Substitutions in an antibody Fv against a DUF5069 protein

Our target is a DUF5069 domain-containing protein from Poribacteria bacterium: MALDWKPRGRDLVMGDIPWLPRITDKARATISGVIGDYFYPCPADKAFLQRHGISAEQFTQLVKDNPTDEQMAEAVSKIIAAKS

Our starting binder is an antibody Fv, with heavy and light variable domains: VH: EVQLQESGPSLVKPSQTLSLTCSVTGDSITRDYWSWIRKFPGNKLEYMGYILPGGSTHYHPSLKSRISITRDTSKNQHYLQLSSVTTEDTATYYCANQLEGYWGEGTLVTVSA VL: DIVLTQSPATLSVTPGDSVSLSCRASQSVADDLHWYQQKSHESPRLLIKYASTSMSGIPSRFSGSGSGTDFTLSINSVETEDFGMYFCQQLKTDHFTFGGGTKLEIK

Modelled complex:
């Protein structure tokens, strides 16, 4: 990866789920070993995961199983809906 | 508008347990993490710990044996307990949501014999 | 722990001066750094989140820059209301840490 990789902005959404683009980028970079100076899961990531009832291990597996943003948004939306 | 308010005793004797309440209005405490921070005389700020949406906690290692952060989601309140206090625990105590930058007014707690 | 070193400890200025406050981290915190202002008898006020993003309602004379280990809070044309303490905080890891602060005071 280039030296200038960074995760997407904190204000972005996927599938109307705030934070999801940023945490997905960090999880992907962690799996690929290129996260650099960023930290996954940081305190804000942990808050996101716990708000939605998702463990860090579960989220990492979702990222492995859902390589596109569209697949990720759909998968996470289903988990959020199922826990309501 | 989100508001945080600390409450509890302003004077605690050494060896006792300091107990403070953070009352939150304008947002649910189950959406983010919520922190306790204290400011010592001399303007030194110290993070103490936080509680996550699911109820799990993280504590500063130097306080881990003495600190407990709990909550009551039906009252939308967080609680700080710090046991075995000494005069070195004299500080202004704040509750805060650091992701959004909301802080309570702070409450001065003096530990004195 | 990630140590944040703020300099100078005290900065004495005349209203109208432009100033820069430094925060240096002992290891990279990427852009996970906040700047706070705290006036006497008040709670900390978040000025700049994540190194460079100004909070709503913060005067435009405040700006933040930097990433990694070196961060700067700039105040263009200091006003009398700006005097007080300024703190940086890193939020990269669970062990949130604060800098020791810079006191901005009238000369």
């Amino acid at each position: 990866m280039a030296l200038d990789w960074k995760p997407r902005g904190r204000d972005l959404v996927m599938g109307d789920i705030p934070w999801l683009p940023r945490i997905t980028d960090k999880a992907r970079a962690t799996i690929s070993g290129v996260i650099g100076d960023y930290f996954y899961p940081c305190p804000a990531d942990k808050a996101f995961l716990q708000r939605h009832g998702i463990s860090a291990e579960q989220f990492t597996q979702l990222v492995k199983d859902n390589p596109t943003d569209e697949q990720m948004a759909e998968a996470v939306s289903k988990i959020i809906a199922a826990k309501s | 508008e989100v508001q945080l308010q600390e409450s509890g005793p302003s004077l605690v004797k050494p060896s006792q347990t300091l107990s403070l309440t953070c009352s939150v209005t304008g947002d649910s405490i189950t959406r983010d993490y919520w922190s306790w921070i204290r400011k010592f005389p001399g303007n030194k700020l110290e993070y103490m710990g936080y509680i996550l949406p699911g109820g799990s906690t993280h504590y500063h290692p130097s306080l881990k044996s003495r600190i407990s952060i709990t909550r009551d989601t039906s009252k939308n309140q967080h609680y700080l307990q710090l046991s075995s206090v000494t005069t070195e625990d004299t500080a202004t105590y704040y509750c805060a949501n650091q992701l959004e930058g909301y802080w309570g007014e702070g409450t001065l707690v003096t530990v004195s014999a | 722990d990630i140590v944040l070193t703020q300099s100078p400890a005290t900065l004495s200025v005349t209203p109208g001066d432009s100033v820069s406050l430094s925060c240096r981290a002992s290891q990279s915190v990427a852009d996970d750094l906040h700047w706070y202002q705290q006036k006497s008898h008040e709670s900390p006020r978040l000025l700049i989140k994540y190194a460079s993003t100004s909070m709503s309602g913060i005067p435009s004379r405040f700006s933040g820059s930097g990433s990694g280990t070196d961060f700067t809070l700039s105040i263009n044309s200091v006003e009398t209301e700006d005097f007080g303490m300024y703190f940086c905080q890193q939020l990269k890891t669970d062990h949130f840490t604060f800098g020791g602060g810079t006191k901005l005071e009238i000369k």

Numbering runs sequentially along each chain. Residues marked heavy or light are the binder's, and all others are the target's. The heavy chain sits on a helical stretch of the target, from Pro43 to Arg51. The light chain meets a loop carrying Asp37, Tyr38 and Phe39, and its aspartates pair with Arg10, Arg22 and Lys46. All structures and binding changes here are computed predictions rather than measurements. Each step modifies the best design so far, which we call the parent.

1. If we introduce heavy Gly55 to Arg, what we see is steady predicted binding. The glycine only grazes Gln50, and the much longer arginine does no more, so its charge seems to find no partner. We keep the parent.

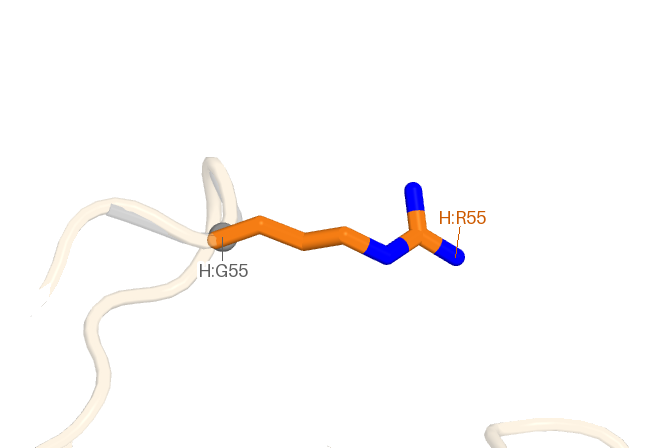
Heavy Gly55 to Arg, with the old side chain in gray and the new in orange; target residues are blue in close-ups, but here none is near enough to draw. Only one of the repeated predictions is pictured each time, with dashes for its possible hydrogen bonds; a bond that most other predictions lack is treated as absent in the text.

2. In the light Ser28 to Arg variant, the modelled interaction with the target is strengthened. The serine rests against Asp37 and hydrogen bonds to it. Arginine keeps the packing and forms a salt bridge, so the gain plausibly comes from giving this acidic loop residue an opposite charge. This variant becomes the parent.

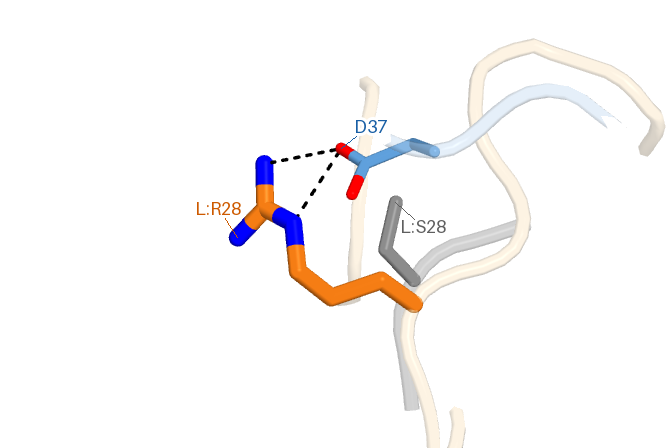
Light Ser28 to Arg, beside target Asp37.

3. Light Ala30 to Tyr and light Asp31 to Glu, placed together in the parent, shift predicted binding sharply for the worse. The alanine sits against Asp37 and Tyr38, and the aspartate pairs with Arg10. The variant cannot be placed reliably on the target, so we have no new contacts to read. A bulky ring may crowd the loop, or a longer acid may misplace its charge, but we cannot tell which. The parent stays.

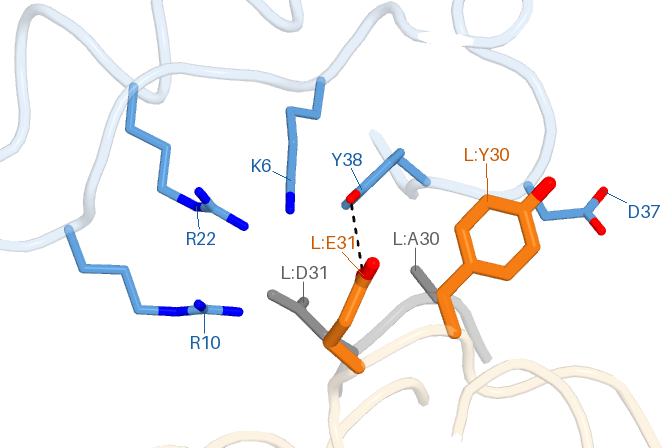
Light Ala30 to Tyr and Asp31 to Glu, with target Arg10, Arg22, Asp37 and Tyr38.

4. With light Asp32 to Tyr and light Tyr50 to Trp, the design likely ranks above the parent as a binder. Light position 32 gives up a salt bridge to Arg10. In exchange, its tyrosine lies against Tyr38 and Cys42 and hydrogen bonds to Lys26 and the backbone of Phe39. A ring tipped with a hydroxyl seems well suited to this partly polar, partly nonpolar patch. The tryptophan rests on Arg10, as the ring before it does. The credit belongs to the pair, and we carry both forward.

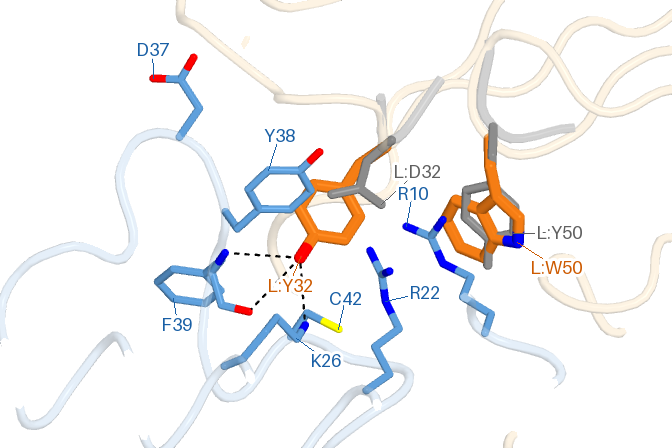
Light Asp32 to Tyr and Tyr50 to Trp, with target Arg10, Lys26, Tyr38, Phe39 and Cys42.

5. If we take light Arg28 back to Ser, we see looser predicted binding. The salt bridge to Asp37 becomes a hydrogen bond again, while the packing remains. Arginine has now outperformed serine in two backgrounds, which supports the idea that the charge pair matters. We keep the arginine.

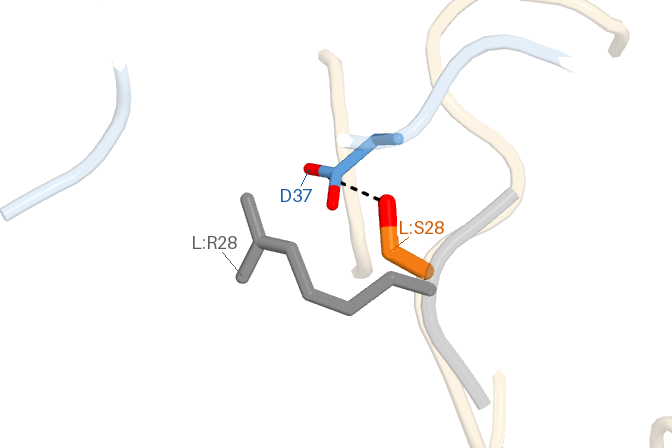
Light Arg28 to Ser, beside target Asp37.

6. In the light Lys92 to Gly variant, the computed interaction is preserved. The lysine leans on Phe39 and hydrogen bonds to the backbone of Asp37, whereas glycine hardly reaches Phe39. Meanwhile, light Tyr32 picks up packing against Phe39, which may offset the loss. With no clear gain, the parent stands.

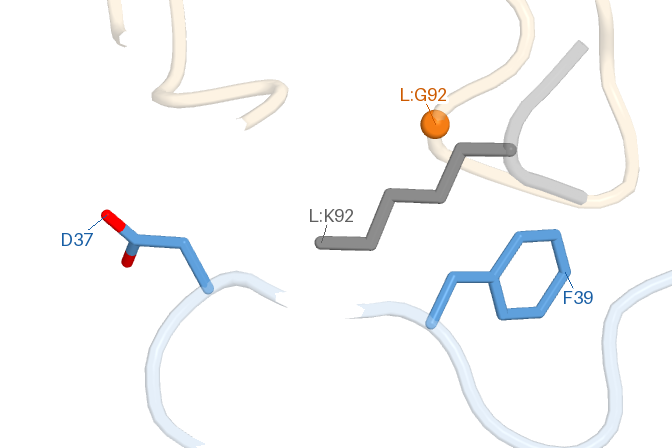
Light Lys92 to Gly, near target Asp37 and Phe39.

7. Heavy Thr30 to Glu and heavy Leu52 to Ser, when placed in the parent, cause a large unfavorable shift in predicted binding. The threonine only brushes Arg51, but the leucine lies across Lys46, Ala47 and Gln50. Neither replacement holds a steady contact, and heavy Ser56 loses its hydrogen bond to Gln50 as well. Losing the leucine's nonpolar cover on the helix is the likelier cause, though the pair does not isolate it. Neither substitution is kept.

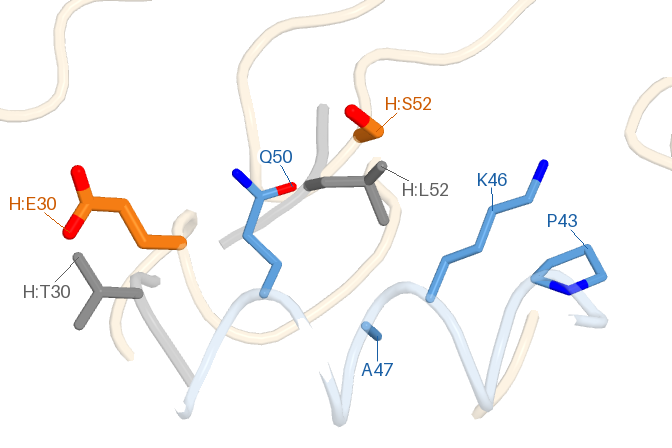
Heavy Leu52 to Ser and Thr30 to Glu, with target Pro43, Lys46, Ala47 and Gln50.

8. With light Ala30 to Lys and light Tyr32 to Asp, the binder likely ranks far below the parent. The lysine still touches Asp37 and Tyr38. The aspartate recovers its salt bridge to Arg10, but the tyrosine's contacts with Lys26, Tyr38, Phe39 and Cys42 disappear, and light Lys92 comes off Phe39. The salt bridge appears a poor trade for that network, although a long lysine in place of alanine may carry its own cost. We keep the parent.

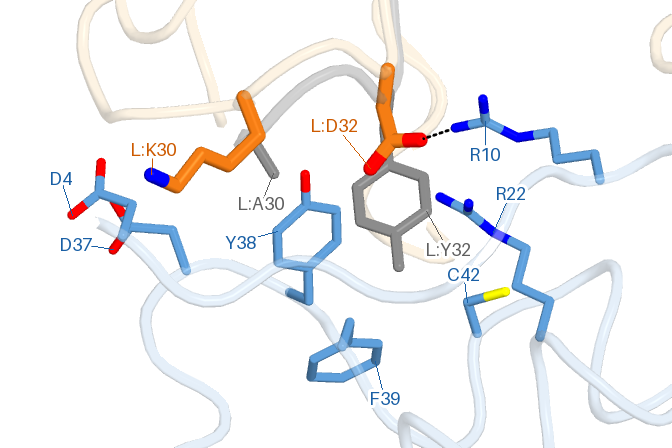
Light Tyr32 to Asp and Ala30 to Lys, with target Arg10, Asp37, Tyr38, Phe39 and Cys42.

9. If we introduce light Thr93 to Leu, the prediction is looser binding. Threonine scarcely meets Pro43, while leucine settles against Phe39, so the contacts do not explain the loss. Perhaps the small, polar threonine helps its own loop hold its shape. An added hydrophobic contact need not be an improvement, and the threonine stays.

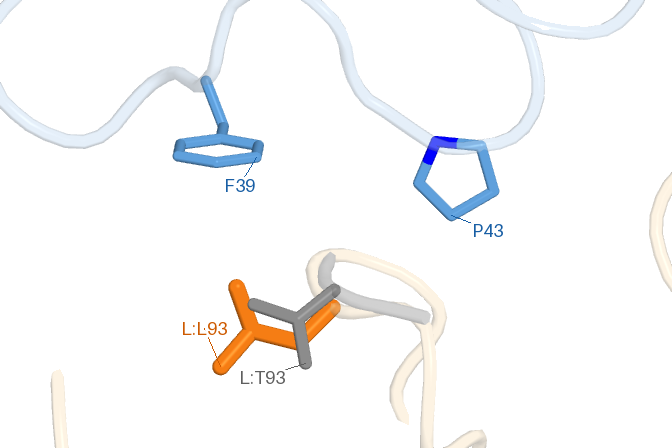
Light Thr93 to Leu, near target Phe39 and Pro43.

10. In the light Trp50 to Phe variant, the modelled interaction holds about level. Both rings lie against Arg10, and aromatic faces generally suit arginine's flat, positively charged end. The smaller ring seems sufficient, but it brings no clear advantage, so the parent keeps tryptophan.

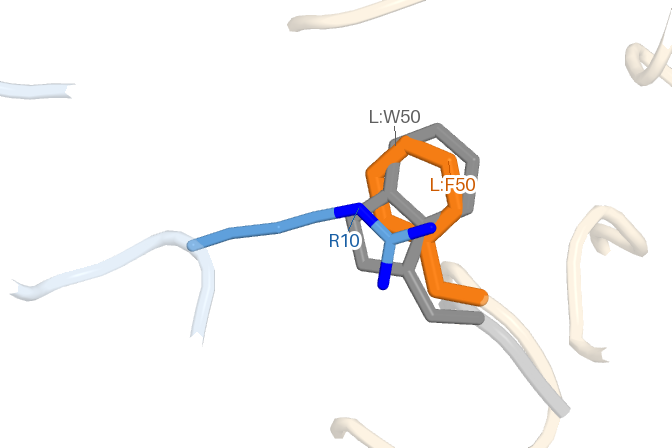
Light Trp50 to Phe, beside target Arg10.

11. Heavy Tyr50 to Leu and light Tyr32 to Val, placed in the parent, shift expected binding steeply downward. Heavy Tyr50 only skims Pro43 and Lys46, and its replacement makes no lasting contact, while nearby heavy Leu52 slips off Ala47. On the light chain, valine has neither the reach nor the hydroxyl of tyrosine, and it is left just grazing Arg10. This again suggests that light Tyr32 matters, but the heavy substitution could share the blame. We take neither forward.

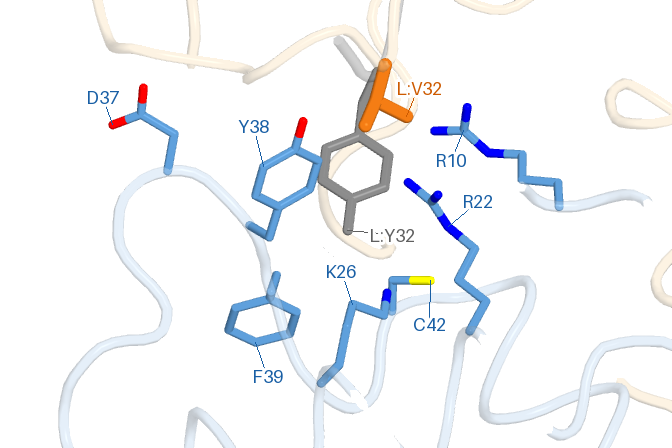
Light Tyr32 to Val, with target Arg10, Lys26, Tyr38, Phe39 and Cys42.

12. With heavy Leu99 to Phe and light Leu91 to Phe, the design likely falls far below the parent as a binder. Each ring does what its leucine does, with heavy 99 resting on Ala44 and light 91 just reaching Pro43. Contacts even appear elsewhere: light Tyr32 packs against Phe39, light Trp50 meets Trp19, and light Thr53 hydrogen bonds to Arg10. None of this explains the drop. Extra bulk where the two chains meet may distort the binding surface. The parent stays.

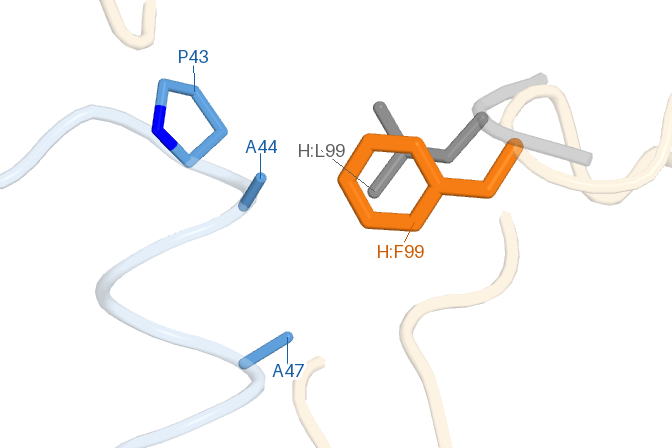
Heavy Leu99 to Phe, near target Pro43, Ala44 and Ala47.

13. If we introduce heavy Tyr33 to Leu, what we see is tighter predicted binding. Both side chains sit on Pro43, and the one new feature is that heavy Arg31 comes close to Arg51, a meeting of like charges that would normally be unfavorable. The contacts therefore leave the gain unexplained, though leucine may simply fit the proline ring better. This is our new parent.

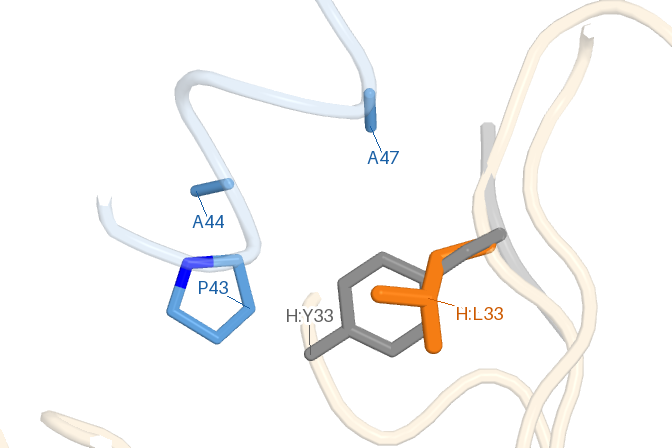
Heavy Tyr33 to Leu, near target Pro43, Ala44 and Ala47.

14. In the light Trp50 to Asp variant, the computed interaction is weakened. The aspartate replaces ring packing on Arg10 with a salt bridge, and heavy Leu99 gains a backbone hydrogen bond to that arginine. However, light Asp31 loses its own bridge to Arg10, and instead packs against and hydrogen bonds to Tyr38. We seem to have traded one salt bridge for another while giving up the ring. The tryptophan stays.

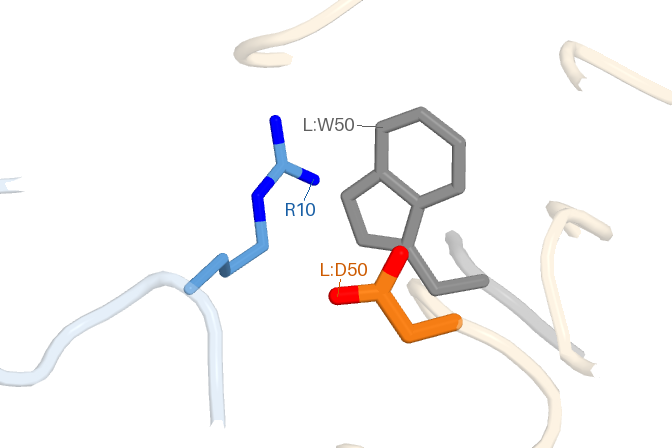
Light Trp50 to Asp, beside target Arg10.

15. Heavy Asp32 to Glu, when placed in the parent, leaves predicted binding about where it is. Aspartate makes only glancing contact with Ala47 and Arg51, while the longer glutamate forms a salt bridge with Arg51. The cost of ordering a flexible side chain and shedding water may cancel that attraction. We keep the parent.

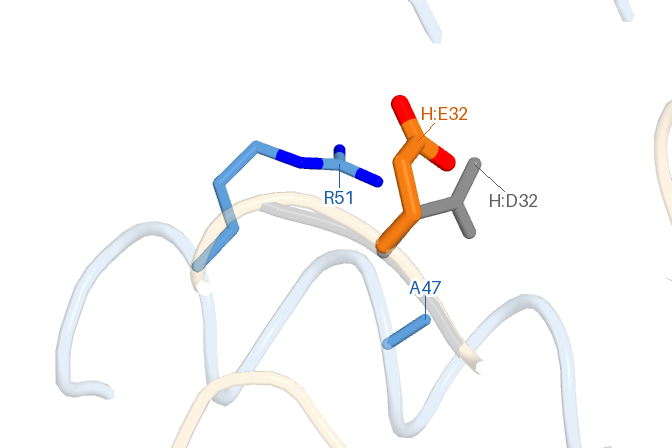
Heavy Asp32 to Glu, near target Ala47 and Arg51.

The best design is the one from step 13, and it is predicted to bind far better than the start. It carries heavy Tyr33 to Leu, light Ser28 to Arg, light Asp32 to Tyr and light Tyr50 to Trp.

Here is its sequence: VH: EVQLQESGPSLVKPSQTLSLTCSVTGDSITRDLWSWIRKFPGNKLEYMGYILPGGSTHYHPSLKSRISITRDTSKNQHYLQLSSVTTEDTATYYCANQLEGYWGEGTLVTVSA VL: DIVLTQSPATLSVTPGDSVSLSCRASQRVADYLHWYQQKSHESPRLLIKWASTSMSGIPSRFSGSGSGTDFTLSINSVETEDFGMYFCQQLKTDHFTFGGGTKLEIK

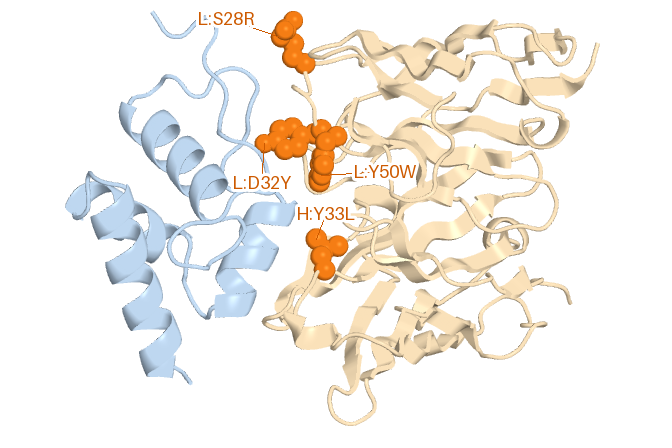
The whole final complex, with the target in pale blue, the binder in pale orange and the side chains that differ from the start as orange spheres.

So what does this target want? On the light chain, the predictions favor arginine at 28 to pair with Asp37, and an aromatic ring at 50, either tryptophan or phenylalanine, against Arg10. They also favor designs with tyrosine at light 32, linking Lys26 to Tyr38, Phe39 and Cys42, although that position never changes alone. Around these, the best design retains a small light Ala30 and the acidic light Asp31 and Asp94, which meet the target's positive charges.

Along the helix, the predictions favor medium-sized nonpolar side chains. The clearest case is leucine at heavy 33 on Pro43, while the support for leucines at heavy 52 and 99 comes only from paired substitutions.

They disfavor aspartate at light 50 and leucine at light 93. They weigh most heavily against the pairs that enlarge light 30 and 31, remove light Tyr32 or heavy Leu52, or put phenylalanine at both heavy 99 and light 91. Finally, they do not reward every new salt bridge: the one to Asp37 comes with a gain, the one to Arg51 makes little difference, and the one that replaces a ring on Arg10 comes with a loss.